The target is a WXG100 family type VII secretion target from Actinoallomurus: MSNRIVVDLSKVEQAISGFERVLAALRRHLADLDRDLQASLASWDGDAASAYWVAHNEWQAAAADMAERLASLRGTLVTAHGNYRTSLQTNVTMWDVV

The starting antibody Fv, numbered sequentially along each chain: VH: EVQLVESGGGLVQPKGSLKLSCAASGFYLEFRPMNWVRQAPGKGLEWVARIQNQGDRIVTYYADSVKDRFTISRDDSQSMLYLQMNNLKTEDTAMYYCVRGPFDYWGQGTSVTVSS VL: DIQMTQSPASLSASVGETVTITCRASGNVYNVVAWFQQKQGKSPQLLVYNAKKLADGVPSRFSGSGSGTQYSLKINSLQPEDFGSYYCQHDLKTPLTFGGGTKLEIK

The predicted pose of the binder on its target:
Amino acid sequence: MSNRIVVDLSKVEQAISGFERVLAALRRHLADLDRDLQASLASWDGDAASAYWVAHNEWQAAAADMAERLASLRGTLVTAHGNYRTSLQTNVTMWDVV
Amino acid sequence: EVQLVESGGGLVQPKGSLKLSCAASGFYLEFRPMNWVRQAPGKGLEWVARIQNQGDRIVTYYADSVKDRFTISRDDSQSMLYLQMNNLKTEDTAMYYCVRGPFDYWGQGTSVTVSS
Amino acid sequence: DIQMTQSPASLSASVGETVTITCRASGNVYNVVAWFQQKQGKSPQLLVYNAKKLADGVPSRFSGSGSGTQYSLKINSLQPEDFGSYYCQHDLKTPLTFGGGTKLEIK
Repeated sequence: MSNRIVVDLSKVEQAISGFERVLAALRRHLADLDRDLQASLASWDGDAASAYWVAHNEWQAAAADMAERLASLRGTLVTAHGNYRTSLQTNVTMWDVV
Repeated sequence: EVQLVESGGGLVQPKGSLKLSCAASGFYLEFRPMNWVRQAPGKGLEWVARIQNQGDRIVTYYADSVKDRFTISRDDSQSMLYLQMNNLKTEDTAMYYCVRGPFDYWGQGTSVTVSS
Repeated sequence: DIQMTQSPASLSASVGETVTITCRASGNVYNVVAWFQQKQGKSPQLLVYNAKKLADGVPSRFSGSGSGTQYSLKINSLQPEDFGSYYCQHDLKTPLTFGGGTKLEIK
């Protein structure tokens, strides 16, 4: 490693948690909207209604994909945190030997 | 890579019970609607059950033909989807598929035969 | 409940021909319609979703169309690998239903 940068993992974790909260709220709103519009389907017709339902499904799929990406990023953070702690312990051990 | 692998099928007598499992990998199970779809020998496709999140709640849906006899469930930590089948009938004989919503990934299926 | 009525039940065609399979919904499904291909002994595979969008990896000779209660899958210039069974499906609301299927056979 030619250049070591100290990463504030607690700040990264806080950002991930913030995005997860916002995304969960978005997914809840999409679910509520789906339920409410299902109740009024008979009164809504035409190309605009079909365009809305297609867009709604695309939004739900995108939100699921983002939720999975955030979960994966959190997993990477947990791994990086473990690797950082292991790296610190290895460096201390090398110093003790010297 | 998304993979779905069903297991737990077999031969069972009418009124018997069977629990199907689906091991999911390559995605996070809790963020997608998950379905069971079945296909009787030589017949078409029939949707059986769905489990999904609606806000903070887990909601389940069933075809009328299996309602009150089948229970869909999942274990997000183990990435497992289940179908508990009770009071089985000969018309439940089918290949059962585990399917990710929006029906973009299907497992290979597990065969259930209900026969005396 | 919304029923999907698929036609024809079977179809014979030659390589290179163009075929169309139709699906009628008993109520408006707002283009929330998918098409699947199933080869014998295999699991179904998604071809088209939201009535008109091709799934990843699906050849452009496949196309979906329709609105309201009428939907179609068109296969231009049939290839040998296109023979098998095809199903339409709506996913607007539960219960989800599939069409009865169309078996596409080589003439």

All structures and outcomes here are computed predictions, untested by experiment.

Would VH G55->R, VL N28->A and VL Y30->R hurt how this binder sticks to the target? Yes, they are predicted to hurt badly, and the starting design remains the incumbent. In CDR-L1, N28 hydrogen-bonded to target D45, while Y30 bonded to the target backbone and lay against L41, W44, A49, S50 and W53. The variant has no reliable pose, but losing that ring plausibly matters.

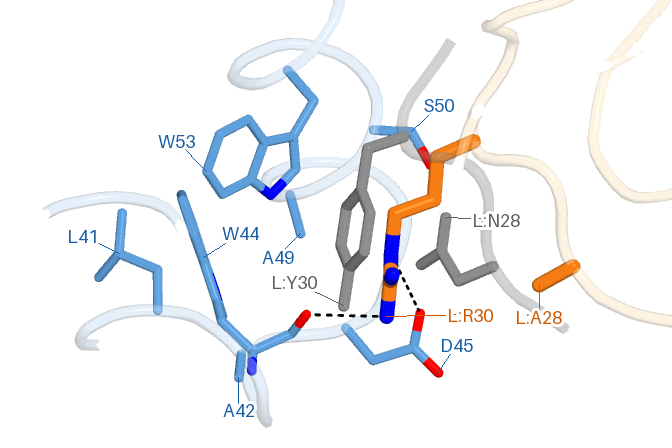
VL Y30->R and N28->A near target W44, D45 and W53, with old side chains gray, new ones orange and target residues blue. Only one of the repeated predictions is pictured each time, with dashes for its possible hydrogen bonds; a bond that most other predictions lack is treated as absent in the text.

Briefly: VH G55->E with VL L92->H, and binding? Predicted to improve it, making this the incumbent. In CDR-H2, where glycine hardly reached the target, E55 meets target A24 and R28 and pairs with R27. In CDR-L3, H92 keeps leucine's backbone bond to target Q38 and contact with W53, but loses L41. Either replacement could be responsible.

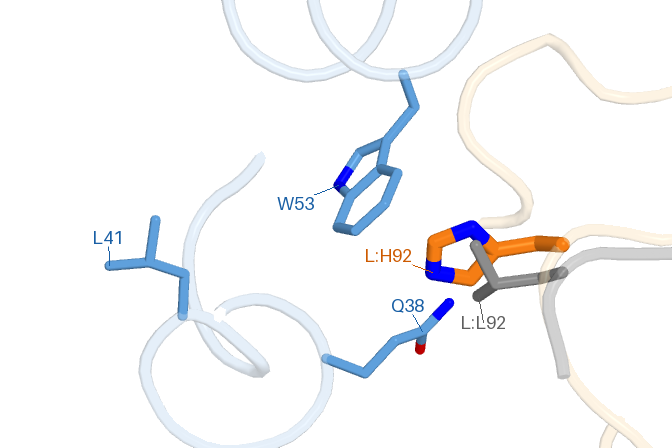
VL L92->H with target Q38, L41 and W53.

Compare the VH F27->Y, VL K93->Y design with the incumbent: which binds more tightly? The incumbent, by prediction. Both positions are peripheral before and after. The cost may be indirect, since VL Y30 loses its backbone bond to target A42 and its packing against W44.

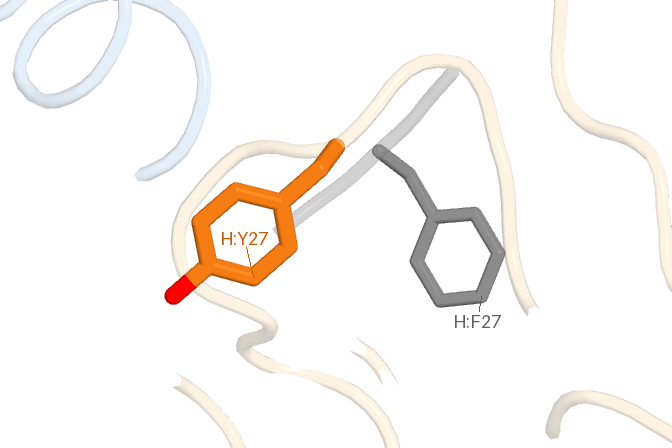
VH F27->Y, with the old binder laid onto the new pose and no target residue near enough to draw.

Would VH F27->K and R57->E hurt binding? Yes, the predicted loss is large. F27 only grazed target E68, and R57 sat near the like-charged target R35, so both new charges look suitable on paper. No dependable pose emerges, and the old contacts do not explain why.

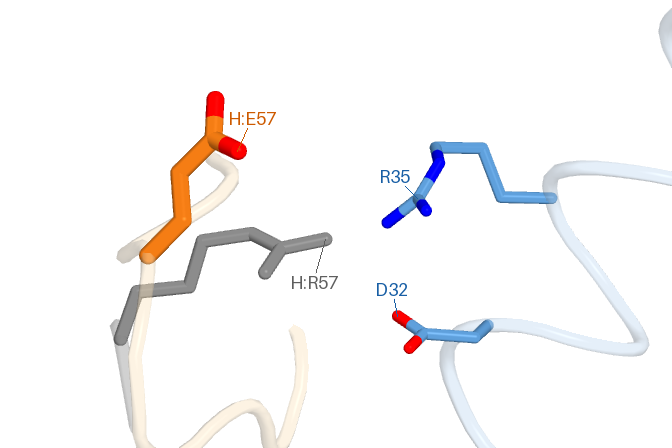
VH R57->E with target D32 and R35.

Briefly: VL N31->H with H92->Y, and binding? Predicted to impair it. H31 still touches target S50, and Y92 retains the contacts with target Q38 and W53. However, VL Y30 slips off target W44 and VH Q54 off target A31, so the larger side chains may disturb the fit.

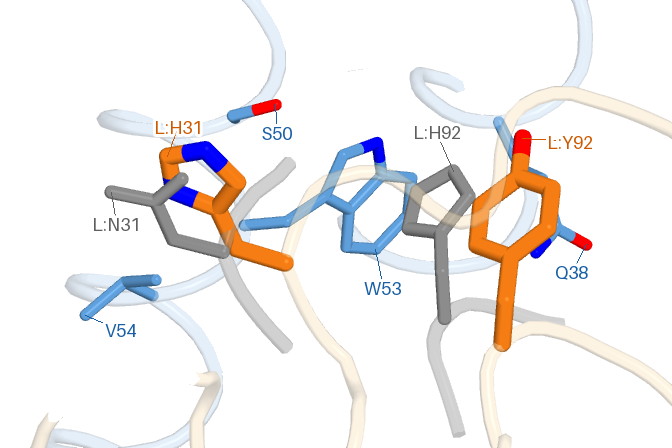
VL H92->Y and N31->H with target Q38, S50, W53 and V54.

Which binds more tightly, the VH F27->Y, F31->L design or the incumbent? The model favors the incumbent. In CDR-H1, Y27 now rests on target E68. L31 keeps target A67 and E68 but trades phenylalanine's packing on target R27 for a backbone bond. Leucine may cover this helical surface less well.

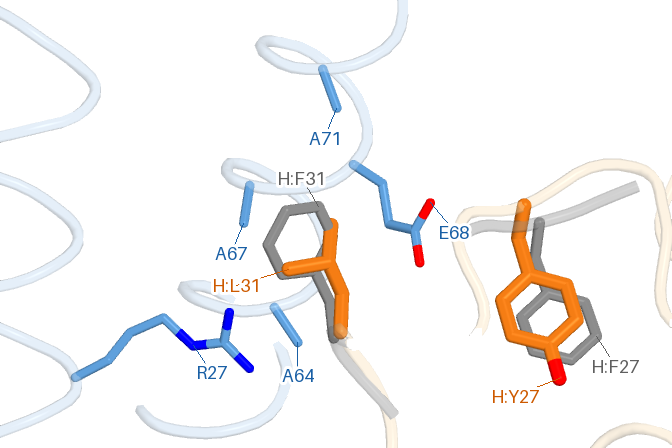
VH F31->L and F27->Y near target R27, A67 and E68.

Would VH R32->Y, VL V32->Y and VL N50->L hurt? Yes, severely, the model predicts, and it finds no convincing pose. VH R32 formed a salt bridge with target E68, which tyrosine cannot replace. Added bulk at VL 32, near target W53, or leucine at VL 50, facing target V54, could also contribute.

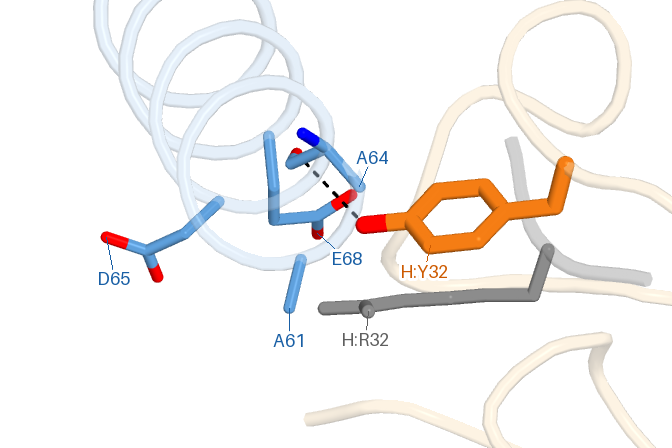
VH R32->Y near target A64, D65 and E68.

Briefly: VL Y30->L with K53->R, and binding? Predicted to impair it greatly, leaving no trustworthy pose. Arginine preserves the charge that CDR-L2's K53 offered target E58. Leucine lacks both the ring and the hydrogen-bonding tip that Y30 used around target W44, making it the likelier cause.

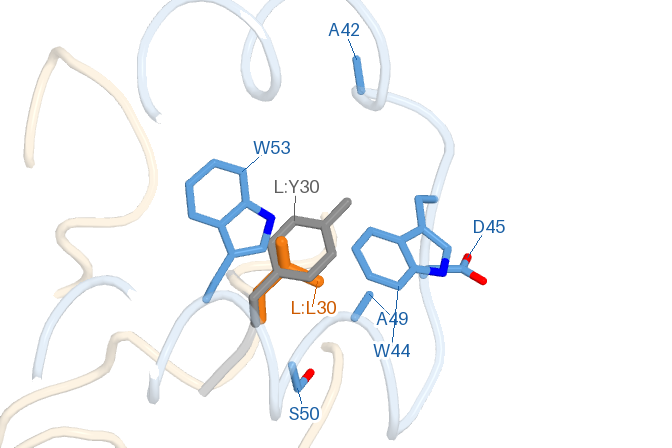
VL Y30->L laid onto the earlier design's pose, near target W44, S50 and W53.

Compare the VH E55->A, VL Y30->H, VL K93->R design with the incumbent: which binds more tightly? The new design is predicted to, and takes over. H30 keeps the bond to target W44's backbone, packs against A49, S50 and W53, and adds a bond to S50, suggesting that a polar ring suits this site. VH A55 still touches target A24 and R28, so glutamate's salt bridge appears dispensable. VL R93 remains peripheral. No replacement earns the credit alone.

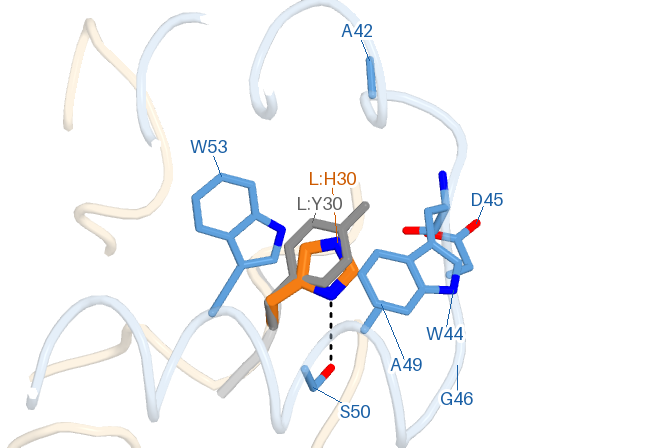
VL Y30->H near target W44, A49, S50 and W53.

Would VH N53->D and P102->Q hurt? No, they should help, according to the model, and both are carried forward. N53 made a backbone hydrogen bond with target R27, whereas D53 forms a salt bridge with it, and VH F31 also gains contact there. Q102, in CDR-H3, only brushes target A61, so the charge pairing is the likelier explanation.

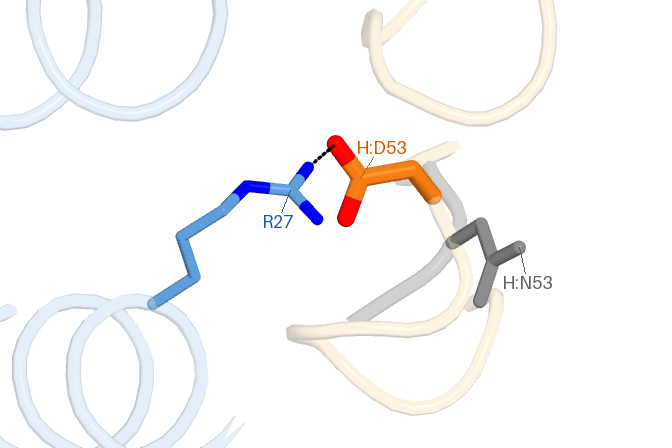
VH N53->D with target R27.

Briefly: VH F31->E with VL N31->F, and binding? Predicted to impair it sharply. VH E31 gains a salt bridge to target R27 but loses packing on R27 and A71, and puts an acid beside target E68. VL F31 presses on target S50 and V54, which asparagine only skimmed, while VL H30 loses its bond to target W44. The new contacts apparently do not repay the losses.

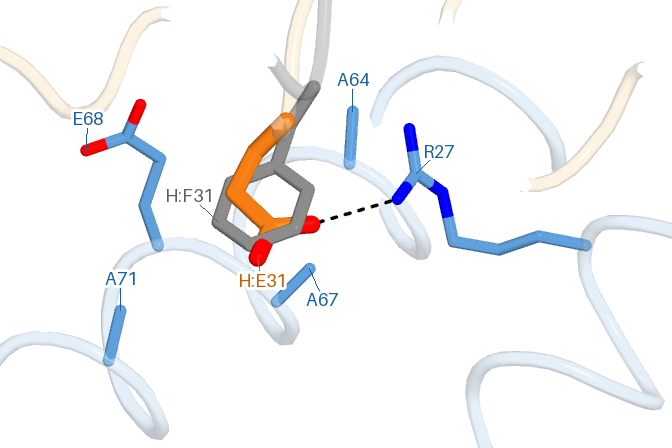
VH F31->E near target R27, A67, E68 and A71.

Which binds more tightly, the VH Y28->N, D53->W, R57->W design or the incumbent? The incumbent, by a wide predicted margin. N28 keeps the backbone bond to target E68 but loses tyrosine's packing on E68 and A71. Neither tryptophan finds a stable contact, and the salt bridges from VH 53 to target R27 and VH 57 to target D32 vanish. This charged patch seems to need charged partners.

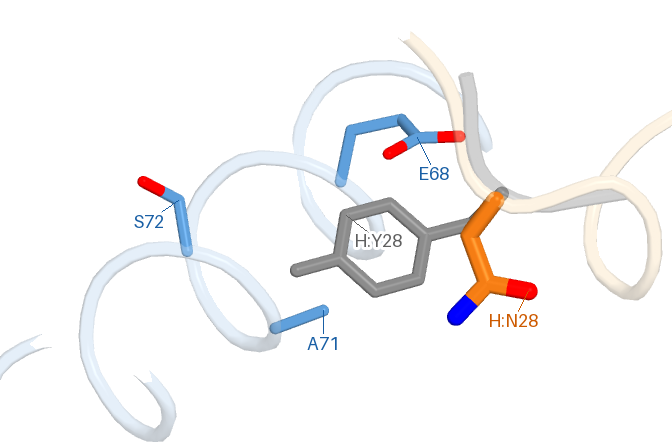
VH Y28->N with target E68, A71 and S72.

Would VH D56->E and VL K53->N hurt? Yes, they are predicted to. The longer VH E56 gives up aspartate's salt bridge with target R35 and lands near the like-charged target D34, though it bonds to Q60. Neutral VL N53 loses the salt bridge with target E58. Either broken pair could account for the decline.

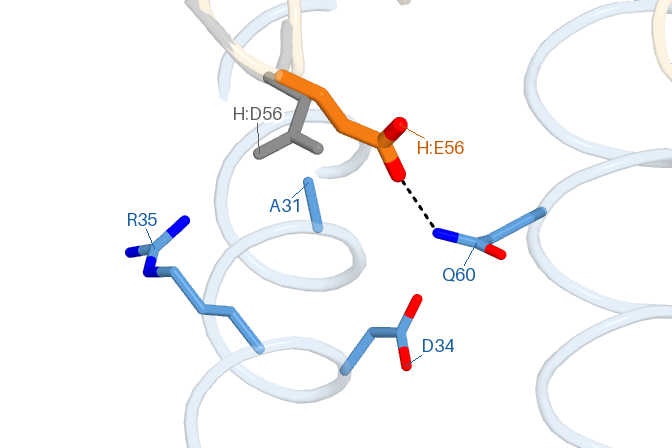
VH D56->E with target A31, D34, R35 and Q60.

Briefly: VH V59->N with VL K53->R, and binding? No real effect is predicted, so the incumbent stays. VH 59 only skims target R35 either way, and arginine maintains lysine's salt bridge to target E58. This strengthens the suspicion that VL Y30->L caused the earlier collapse.

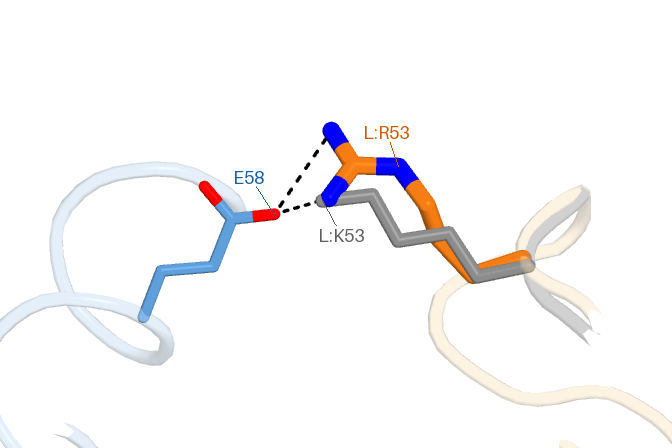
VL K53->R with target E58.

Compare the VH Y28->F, VH D53->E, VL K53->R design with the incumbent: which binds more tightly? Prediction strongly favors the incumbent. F28 still packs on target E68 and A71, without the backbone bond, and VL R53 still pairs with target E58. VH E53 loses the salt bridge to target R27 despite keeping its charge, and VH D56 switches from target R35 to R28. Side-chain length at VH 53 probably matters.

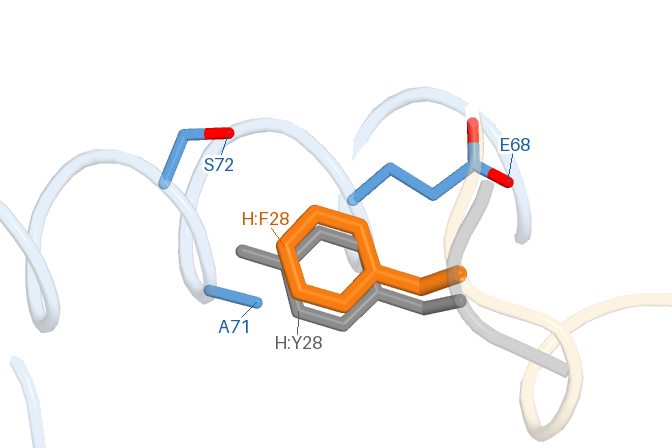
VH Y28->F with target E68, A71 and S72.

Would VH F27->L and Y28->R hurt? No, likely no real effect on predicted binding, and the incumbent stands. L27 makes no lasting contact. R28 loses the backbone bond but packs on target E68 and A71 as tyrosine did, while VH R100 gains a salt bridge to E68. A ring seems optional at VH 28.

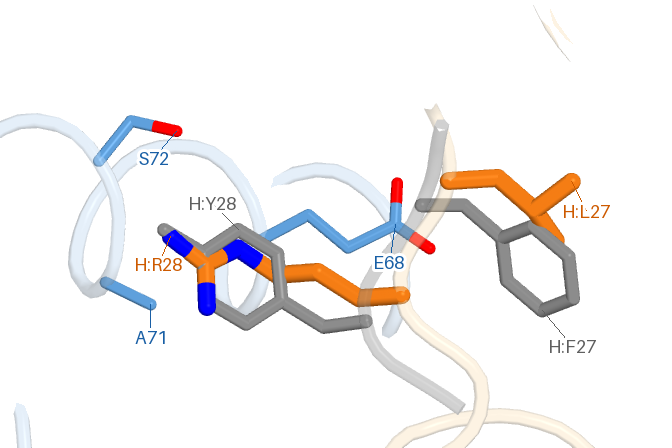
VH Y28->R and F27->L with target E68, A71 and S72.

Briefly: VH Y28->W with D53->I, and binding? Predicted to impair it heavily. W28 keeps tyrosine's contacts and adds a hydrogen bond to target S72. I53 cannot pair with target R27, and VH A55 and D56 lose contacts too. Every design replacing D53 fares far worse, which implicates it, although each also changes VH 28.

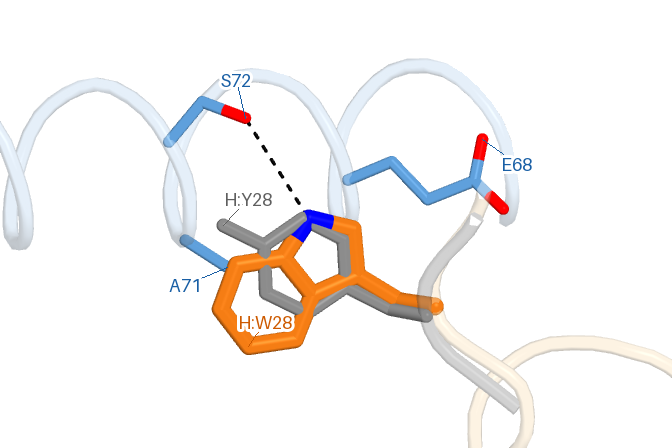
VH Y28->W with target E68, A71 and S72.

The best design carries VH N53->D, G55->A and P102->Q with VL Y30->H, L92->H and K93->R. It is predicted to bind far better than the start, with moderate confidence in its interface: VH: EVQLVESGGGLVQPKGSLKLSCAASGFYLEFRPMNWVRQAPGKGLEWVARIQDQADRIVTYYADSVKDRFTISRDDSQSMLYLQMNNLKTEDTAMYYCVRGQFDYWGQGTSVTVSS VL: DIQMTQSPASLSASVGETVTITCRASGNVHNVVAWFQQKQGKSPQLLVYNAKKLADGVPSRFSGSGSGTQYSLKINSLQPEDFGSYYCQHDHRTPLTFGGGTKLEIK

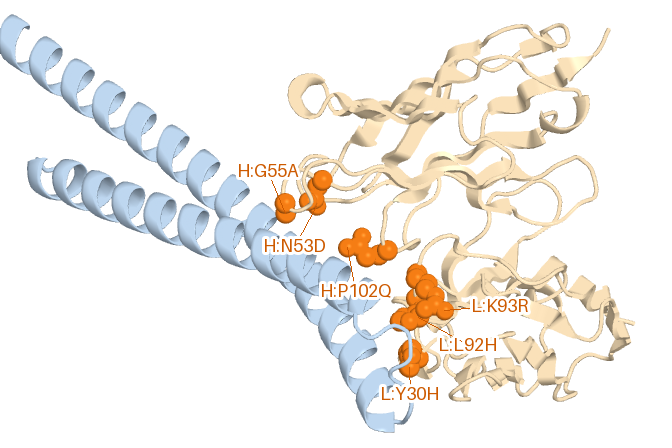
The final complex, target pale blue and binder pale orange, with changed side chains as orange spheres.

The predictions favor matched charges along the target's helices: aspartates at VH 53 and 56 for target R27 and R35, arginines at VH 32 for target D65 and E68 and at VH 57 for target D32, and lysine or arginine at VL 53 for target E58. For packing, they favor phenylalanine at VH 31, tyrosine or arginine at VH 28 over target E68 and A71, and alanine at VH 55. Around target W44, S50 and W53 they favor a hydrogen-bonding ring at VL 30, with histidines there and at VL 92 in the best design.

They argue against lengthening the two aspartates, removing paired charges at those sites, losing the ring at VH 31 or VL 30, and enlarging VL 31. Because the replacements came in groups, each of these preferences is an inference.